# Nanobody designs against a DUF3168 domain-containing protein from Kribbella

Target sequence: MALSATRTAIAAALSAVDGVTGYVARPTVWGSGDAVVFLDRLEKVEGVITQATWRIVLLLSGDEGVAIDQLDTLFDPIIEATRSEIFIDSASPELIPSEGGPMTAIVFLARSE

Starting nanobody, numbered sequentially along the chain: EVQLVESGGGLVQAGGSLRLSCAASGRTSSIYIMGWFRQAPGKERTFVARIRWSDGDTYYADSVKGRFTISRDNAKNTVYLQMNSLKPEDTAIYYCAAVLQITPIKFQKYWGQGTQVTVSS

The predicted pose of the binder on its target:
Amino acid sequence: MALSATRTAIAAALSAVDGVTGYVARPTVWGSGDAVVFLDRLEKVEGVITQATWRIVLLLSGDEGVAIDQLDTLFDPIIEATRSEIFIDSASPELIPSEGGPMTAIVFLARSE
Amino acid sequence: EVQLVESGGGLVQAGGSLRLSCAASGRTSSIYIMGWFRQAPGKERTFVARIRWSDGDTYYADSVKGRFTISRDNAKNTVYLQMNSLKPEDTAIYYCAAVLQITPIKFQKYWGQGTQVTVSS
């Protein structure tokens, strides 16, 4: 299991998408288009198989209408760009706390082997 | 911080071959991935192939598997795309791309200017 290498590969793959900048850790300034890769959990499957679940938080513009338009544009490219590294299970809109107030994000949950 | 220059585009008949090159200059020590995208007239730019700089791992779009081969020359900081069995639907502007690790946490993409590939029937 090479968690750090997998996280790096995901962040680099996300940066291949126009309008998306990938990060392996939360930047000091987290703006629209910035995607941060978090480890969500490790699971043991059938006693000997370890599966990692990743939480990718892509920050979007502040209003929901623009965020939905951004997701319309970004969903398929993100799936394609990351397919060599992970399998994306879901994408959900969320409000993320920040110093300037809540910001809209899309949270992707994904698995790697 | 990196500049990418493509070459090798041109006009070719269906079934033919072309080899594209992309040379990187500038902050080349930070390159993590290099690869190719293409944009057909009136379409969005789409992924073609990429190669990871550290270990040479390759990945291809389904539409080009078995026909295109990505390779690299580490000494020249150059990536190549060998395109065989070309079809009219491969007609596009081909863009070189590089993803660099520009800080310990941040990955930034850079684009070349593009090179035209036209496949006639």
């Amino acid at each position: 299991m090479a968690l750090s290498a997998t996280r790096t590969a995901i962040a680099a793959a996300l940066s291949a998408v126009d309008g998306v900048t990938g990060y392996v850790a939360r930047p000091t300034v987290w703006g629209s288009g910035d995607a941060v890769v978090f480890l969500d959990r490790l699971e043991k499957v059938e006693g000997v198989i370890t599966q990692a679940t990743w939480r990718i938080v892509l920050l979007l513009s502040g209003d929901e209408g623009v965020a939905i338009d951004q997701l319309d544009t970004l969903f398929d490219p993100i799936i394609e760009a990351t397919r060599s590294e992970i399998f994306i299970d879901s994408a959900s809109p969320e409000l993320i706390p920040s110093e300037g107030g809540p910001m809209t994000a899309i949270v992707f949950l994904a698995r790697s082997e | 911080e990196v500049q990418l220059v493509e070459s090798g585009g041109g006009l070719v008949q269906a079934g033919g071959s072309l080899r594209l090159s992309c040379a990187a200059s500038g902050r080349t020590s930070s390159i993590y991935i290099m690869g190719w995208f293409r944009q057909a007239p009136g379409k969005e730019r789409t992924f073609v192939a990429r190669i990871r700089w550290s270990d040479g791992d390759t990945y291809y779009a389904d539409s080009v598997k078995g026909r295109f081969t990505i390779s690299r020359d580490n000494a020249k900081n150059t990536v190549y795309l060998q395109m065989n069995s070309l079809k009219p639907e491969d007609t596009a502007i081909y863009y070189c791309a590089a993803v660099l690790q520009i800080t310990p946490i941040k990955f930034q993409k850079y684009w070349g200017q593009g090179t035209q590939v036209t496949v006639s029937s």

All structures and binding effects described here come from computational prediction, and none has been measured.

## Y59M and F107V

With Y59M in CDR2 and F107V in CDR3, the design ranks far lower than the starting nanobody. Originally, Tyr59 rests on the target's Ser84, while Phe107 covers the target's helical Thr8, Ala11 and Ala12 and hydrogen-bonds through its backbone to Ser15 and Gly22. The variant has no reliable placement, so the cost of removing each ring cannot be separated.

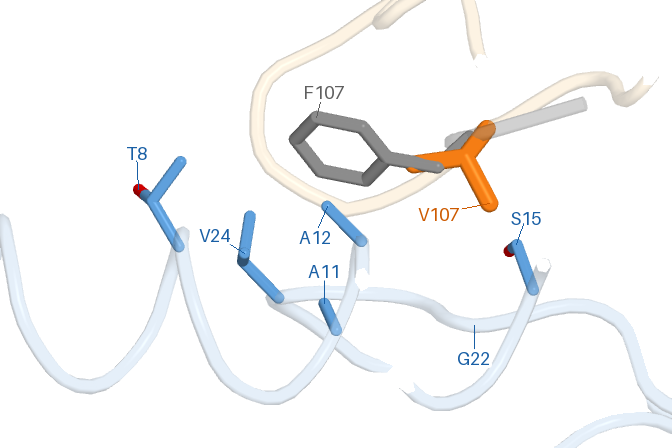
F107V laid onto the earlier pose, with the old side chain gray, the new one orange, and target residues including Thr8, Ala11 and Ala12 blue. In every panel, a dashed line is a polar contact in that particular model; only those that persist from model to model count as bonds in the text.

## I105V and K109A

Two CDR3 swaps, I105V and K109A, send computed binding up, and this design becomes the current lead. Val105 gives up isoleucine's contact with the target's Pro27 but keeps Tyr23, Val24 and Ala25, including the backbone hydrogen bond to Val24. Ala109 only brushes the target's Ser15 and Ala16, losing lysine's hydrogen bond to Ala16 and salt bridge to Asp18.

These losses do not explain the gain. They do suggest that the salt bridge is dispensable, as exposed ion pairs often are because water competes for both charges.

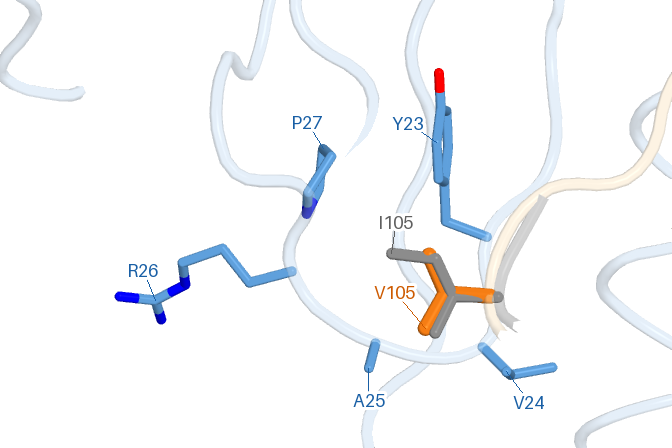
I105V beside the target's Tyr23, Val24, Ala25 and Pro27.

## R50K and F107Y

Combining R50K in CDR2 with F107Y makes the nanobody far less likely to bind, by the model, than the current lead. Arg50 starts out paired with the target's Glu85, and lysine keeps the charge with less reach and fewer hydrogen-bond donors. Tyrosine adds a hydroxyl to a ring lying on a largely nonpolar patch. Either could matter, but the complex is too uncertain to tell.

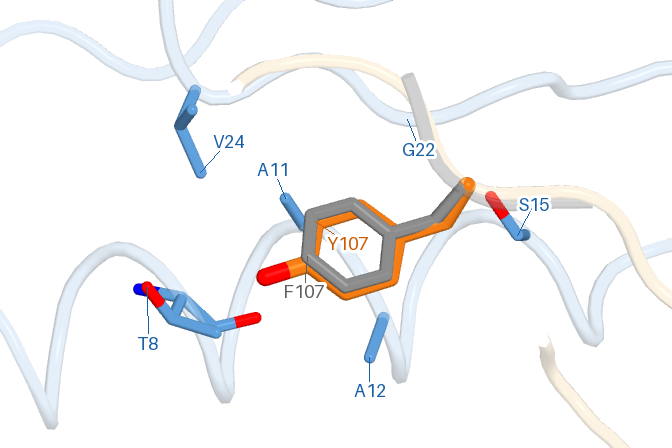
F107Y overlaid on the earlier pose, near the target's Thr8, Ala11 and Ala12.

## K106L and F107Y

Predicted affinity is much lower when K106L accompanies F107Y. In the current lead, Lys106 lies against Thr21 and Tyr23 on a target strand. Leucine replaces that long, flexible, charged side chain with a branched one just as its neighbor gains a hydroxyl. No dependable binding geometry emerges.

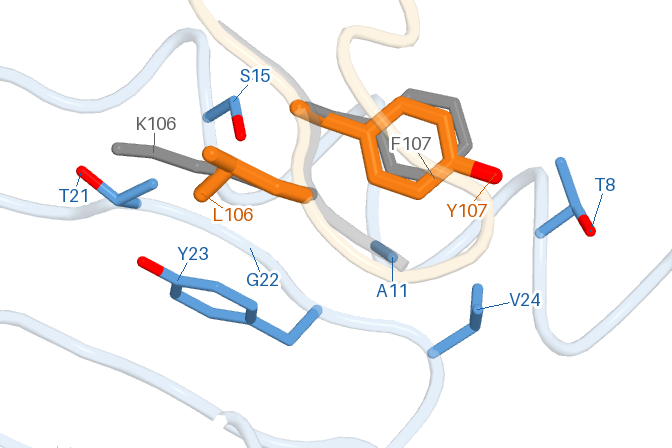
K106L and F107Y placed on the earlier pose, with the target's Thr8, Ala11, Thr21 and Tyr23.

## R52Y and F107L

The design carrying R52Y in CDR2 and F107L is inferior by the score. Tyr52 cannot reproduce arginine's salt bridge to the target's Glu85 and only grazes that area. Leu107 retains the backbone hydrogen bonds and the target's Ala11 and Ala12, but misses Thr8. Both losses plausibly contribute, despite a new hydrogen bond from the binder's Arg50 to the backbone of the target's Ala81.

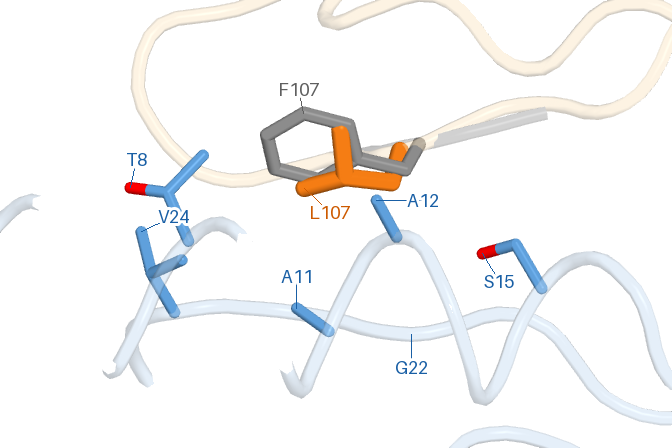
F107L next to the target's Thr8, Ala11 and Ala12.

## Y59T and F107Y

Computed binding goes down with Y59T and F107Y. Tyr59 spans the target's Arg83 and Ser84 in the current lead, whereas threonine hardly reaches Ser84. Tyr107 preserves phenylalanine's contacts and adds the target's Val24, so the larger ring can fit. Its hydroxyl finds no hydrogen-bond partner on the target, a possible cost alongside the thinner contact at position 59.

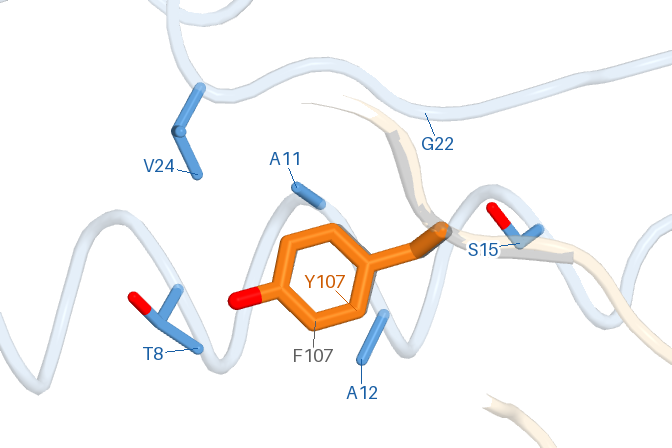
F107Y among the target's Thr8, Ala11, Ala12 and Val24.

## P104D

On its own, P104D in CDR3 leaves predicted affinity about the same, and the current lead stays. Proline and aspartate both merely skim the target's Val24. Trading a rigid ring for a charge with so little effect suggests that this position faces mostly solvent.

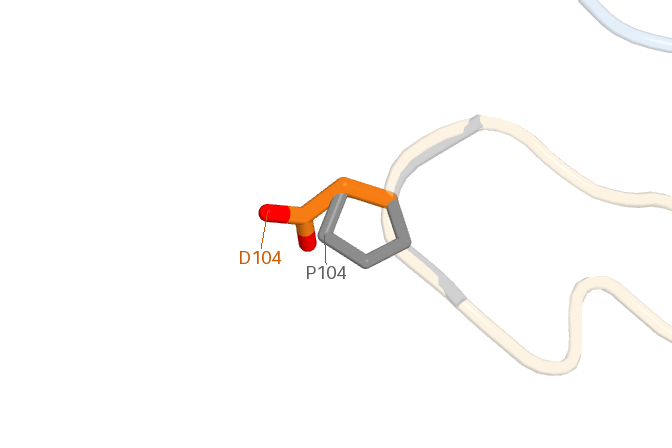
P104D, with no target residue close enough to be drawn.

## V99L

The single CDR3 swap V99L ranks far lower. Val99 sits against Ala12 on the target's helix, and with leucine the model no longer settles on a complex. Both side chains are hydrophobic, so shape is the likely issue: the longer leucine may hold apart surfaces that valine lets meet.

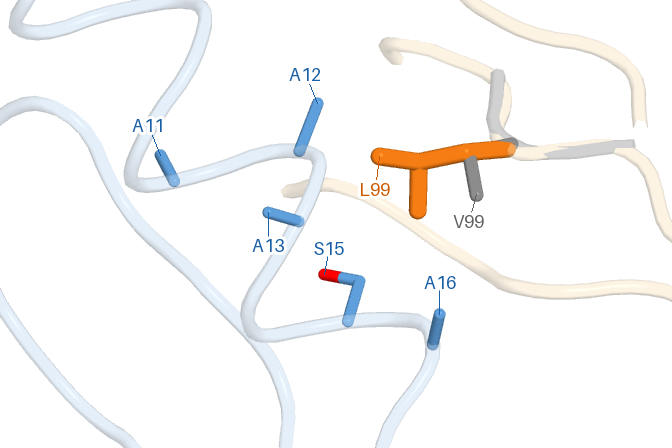
V99L superimposed on the earlier pose, facing the target's Ala12, Ser15 and Ala16.

## F107V

With F107V alone, the design is far inferior by the score. Val107 keeps the backbone hydrogen bonds and still meets the target's Ala11 and Ala12, but falls short of Thr8. Its neighbors shift too: the binder's Tyr32 leaves the target's Ala12 and Val105 loses its packing against Val24, although some contacts form elsewhere. The phenyl ring appears both to cover the helix and to help seat the surrounding loops.

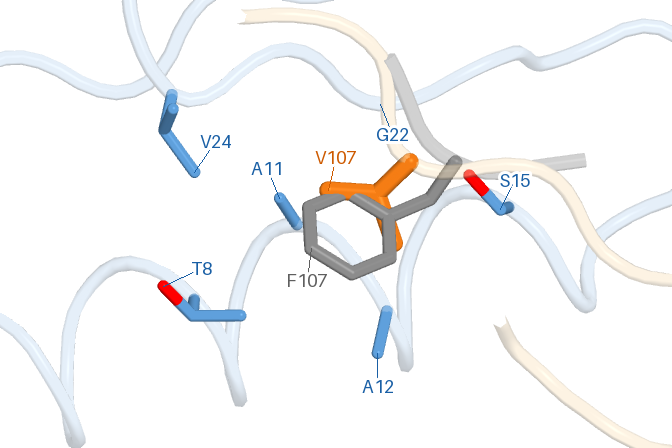
F107V opposite the target's Thr8, Ala11, Ala12 and Val24.

## R52K and Q108D

Together, R52K and the CDR3 swap Q108D bring computed binding sharply down. Arg52 forms a salt bridge with the target's Glu85, which the shorter lysine might hold less well. Gln108 has only glancing contact with the target's Ser15 and Thr21, and aspartate adds negative charge to a binder facing an acidic protein. Without a trustworthy structure, both explanations remain conjecture.

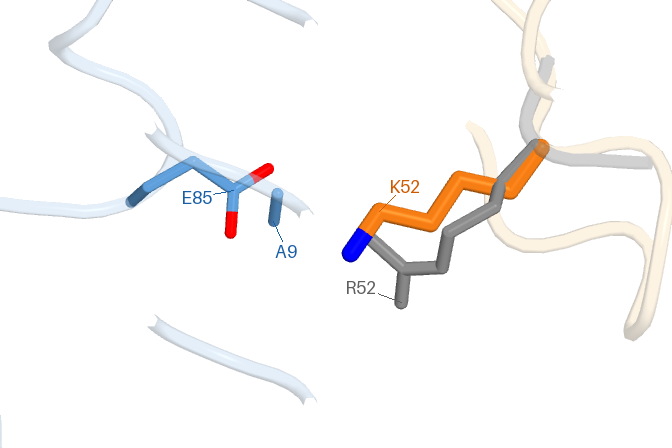
R52K laid onto the earlier pose, with the target's Ala9 and Glu85.

## I33F

Predicted affinity is higher with I33F in CDR1, making this design the current lead. Isoleucine scarcely reaches the target's Ala12, while phenylalanine lies across Ala9, Ala12 and Ala13. Alanines on successive helical turns offer a low, nonpolar surface, and a broad ring probably fills space above it that isoleucine leaves open. Here the gain belongs to a single swap.

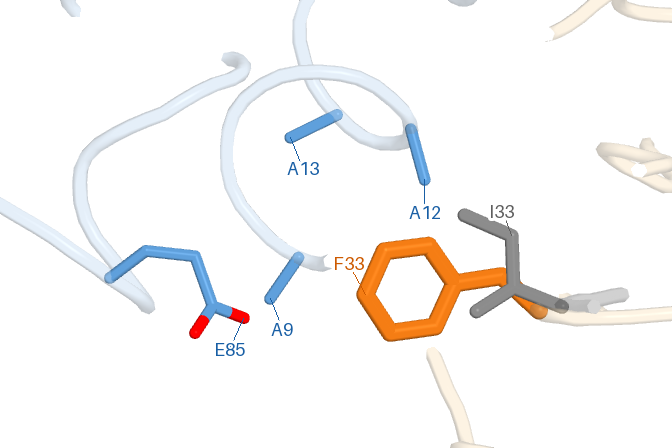
I33F over the target's Ala9, Ala12 and Ala13.

## S29D and Y59V

Adding S29D in CDR1 and Y59V yields a design that ranks higher and takes over as the current lead. Neither serine nor aspartate at position 29 makes lasting contact. Val59 keeps the target's Ser84 and releases Arg83, while the binder's Arg50 exchanges its Glu85 salt bridge for hydrogen bonds to Ser84 and the Ala81 backbone. That rearrangement may help Arg50 grip this second helix, but neither swap can be credited alone.

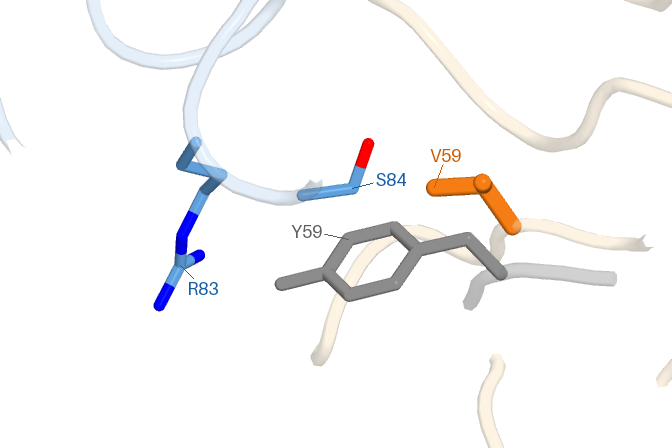
Y59V beside the target's Arg83 and Ser84.

## V59Y and K106R

Pairing the reversal V59Y with K106R makes binding far less likely, by the model. Tyr59 regains the target's Arg83, and the binder's Arg50 returns to Glu85, losing its bond to Ala81. Arg106 touches the target's Thr21 and Tyr23 just as lysine does. Because earlier leads tolerate Tyr59, the bulkier arginine is a suspect, though the contacts do not account for so large a drop.

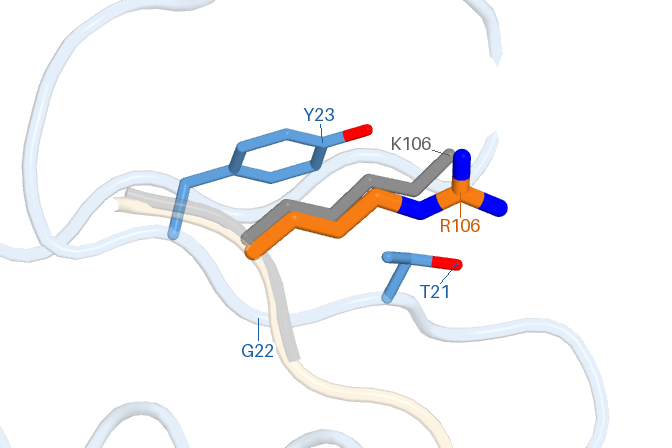
K106R alongside the target's Thr21, Gly22 and Tyr23.

## F107H and Q108Y

The adjacent swaps F107H and Q108Y rank far below the current lead, with no credible docked structure. Histidine offers a smaller, more polar ring where phenylalanine covers the target's Thr8, Ala11 and Ala12. Tyrosine adds bulk where glutamine just skirts the target's Ser15 and Thr21. Poorer nonpolar coverage would fit the earlier results at position 107, but crowding is also possible.

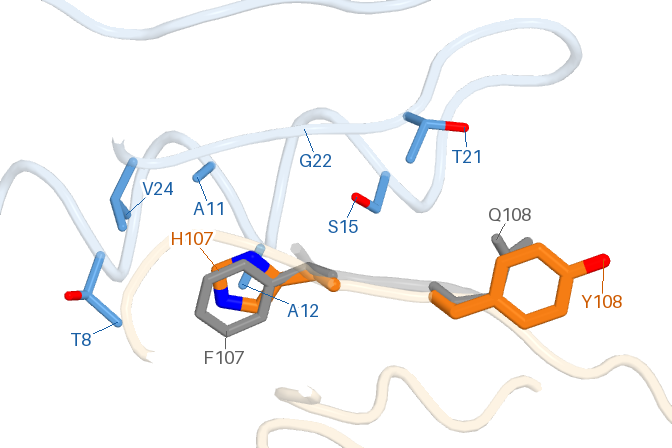
F107H and Q108Y overlaid on the earlier pose, near the target's Thr8, Ala12, Ser15 and Thr21.

## R50M and A109L

With R50M and A109L, predicted affinity is much lower. Methionine cannot donate arginine's hydrogen bonds to the target's Ala81 and Ser84, and it makes only faint contact with Ala16. Leu109 meets the target's Ala16 more fully than alanine does, and the binder's Trp111 gains contact with Asp18. The added packing seems a poor trade for the polar anchor, though leucine may carry its own cost.

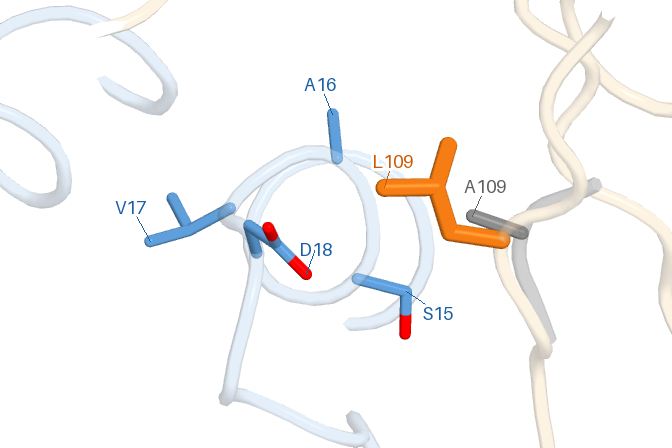
A109L near the target's Ser15, Ala16 and Asp18.

## V59R and F107Y

Computed binding goes down when V59R joins F107Y. Arg59 adds a hydrogen bond to the target's Ser84 backbone and a salt bridge to Glu85. Meanwhile the binder's Arg50 abandons Ala81 and Ser84 and also turns to Glu85, so the arginines may compete for one carboxylate. Tyr107 repeats phenylalanine's contacts, again with no target partner for its hydroxyl.

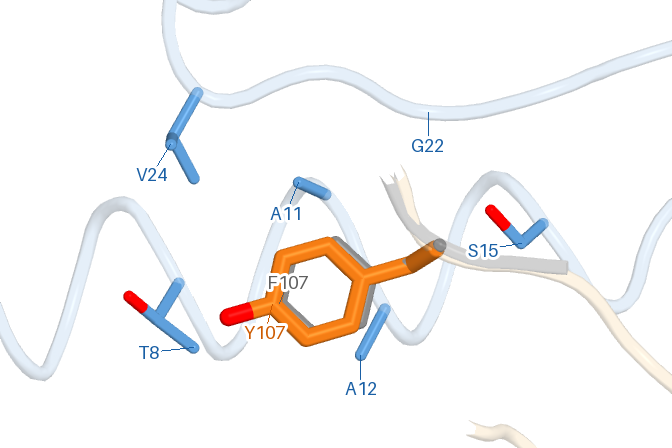
F107Y facing the target's Thr8, Ala11 and Ala12.

## F33A and K106E

The design with F33A and K106E is greatly inferior by the score, and its position on the target is unresolved. Alanine removes the ring that covers the target's Ala12, Ala13 and Ala16 in the current lead. Glutamate reverses the charge beside the target's Thr21 and Tyr23. Lost packing and repulsion from an acidic target are both plausible causes.

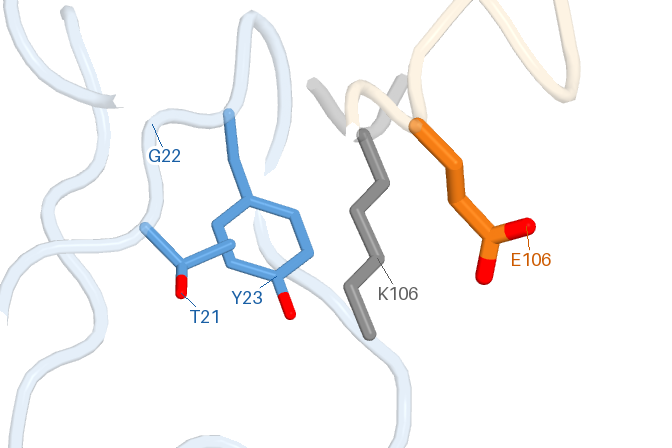
K106E placed on the earlier pose, by the target's Thr21, Gly22 and Tyr23.

## F33Y and V99G

F33Y with V99G also ranks far lower. Phe33 and Val99 share the target's Ala12 and Ala16, so both swaps alter the same nonpolar patch. Tyrosine brings a hydroxyl to it, while glycine removes a side chain and may loosen CDR3. The model finds no convincing arrangement that could distinguish these effects.

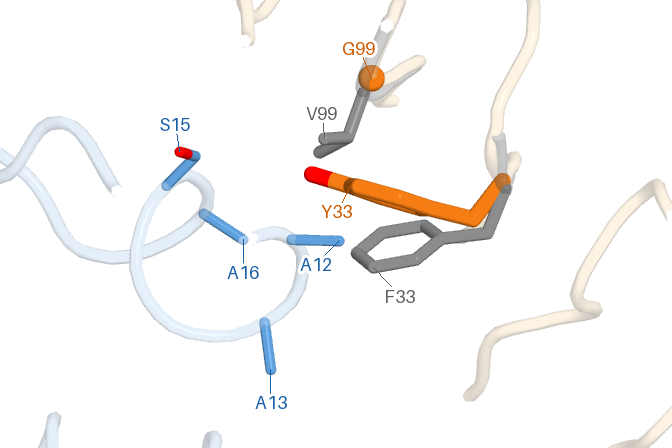
F33Y and V99G superimposed on the earlier pose, over the target's Ala12, Ala13 and Ala16.

## Y32F and F33L

Changing CDR1 through Y32F and F33L lowers predicted affinity steeply. Phe32 keeps tyrosine's contacts with the target's Thr8 and Ala12 but loses Ala9. Leu33 only grazes the target's Ala12, much as isoleucine does, and the binder's Arg50 slips from Ala81 and Ser84 to Glu85. The result supports the need for a ring at position 33, although Y32F may share the cost.

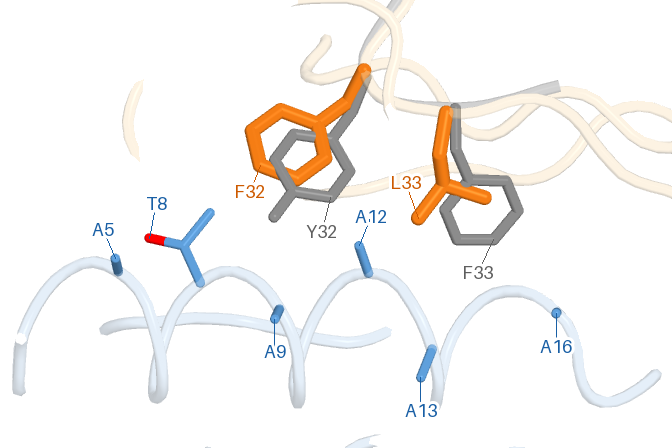
Y32F and F33L against the target's Thr8, Ala9, Ala12, Ala13 and Ala16.

## The final design

The best design carries S29D, I33F, Y59V, I105V and K109A. It ranks far higher than the starting nanobody, and its interface is predicted with confidence.

Final sequence: EVQLVESGGGLVQAGGSLRLSCAASGRTDSIYFMGWFRQAPGKERTFVARIRWSDGDTVYADSVKGRFTISRDNAKNTVYLQMNSLKPEDTAIYYCAAVLQITPVKFQAYWGQGTQVTVSS

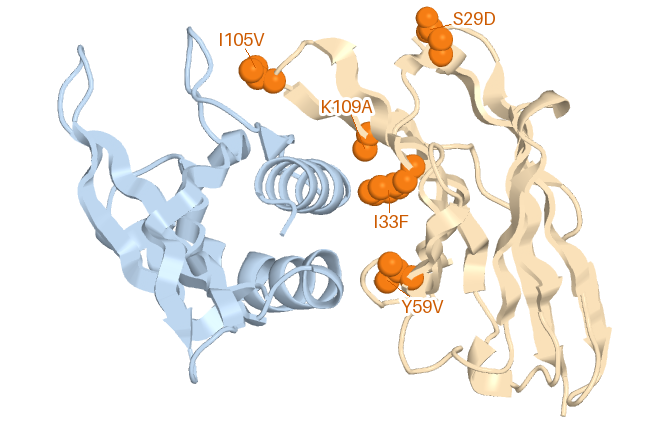
The whole final complex, with the target pale blue, the binder pale orange and the side chains that differ from the start as orange spheres.

## What the target asks of a binder

The predictions favor close, nonpolar coverage of the target's alanine-rich helix from Thr8 to Ala16. The binder's Tyr32, Phe33, Val99 and Phe107 provide it, assisted by framework Phe37. Phenylalanine is preferred at positions 33 and 107, and compact valine at 99.

Beside that helix, CDR3 forms backbone hydrogen bonds through Phe107 to the target's Ser15 and Gly22, and through Val105 to Val24. Lys106 lies over the target's Thr21 and Tyr23 and is best retained, although its replacements are tested only in pairs. Position 104 tolerates aspartate, and alanine suffices at 109.

At the second helix, the model favors Arg50 as a hydrogen-bond donor to the target's Ala81 and Ser84, with the small Val59 nearby and Arg52 left in place. Framework residues complete the rim: Phe47 meets the target's Glu80, while Arg45 and Asp62 form salt bridges with its Asp18 and Arg83, respectively.

The predictions argue against shrinking either key phenylalanine, making those rings more polar, or lengthening Val99. Extra salt bridges are no guarantee of higher computed affinity on this surface, where the clearest gain comes from a flat hydrophobic ring laid over small side chains.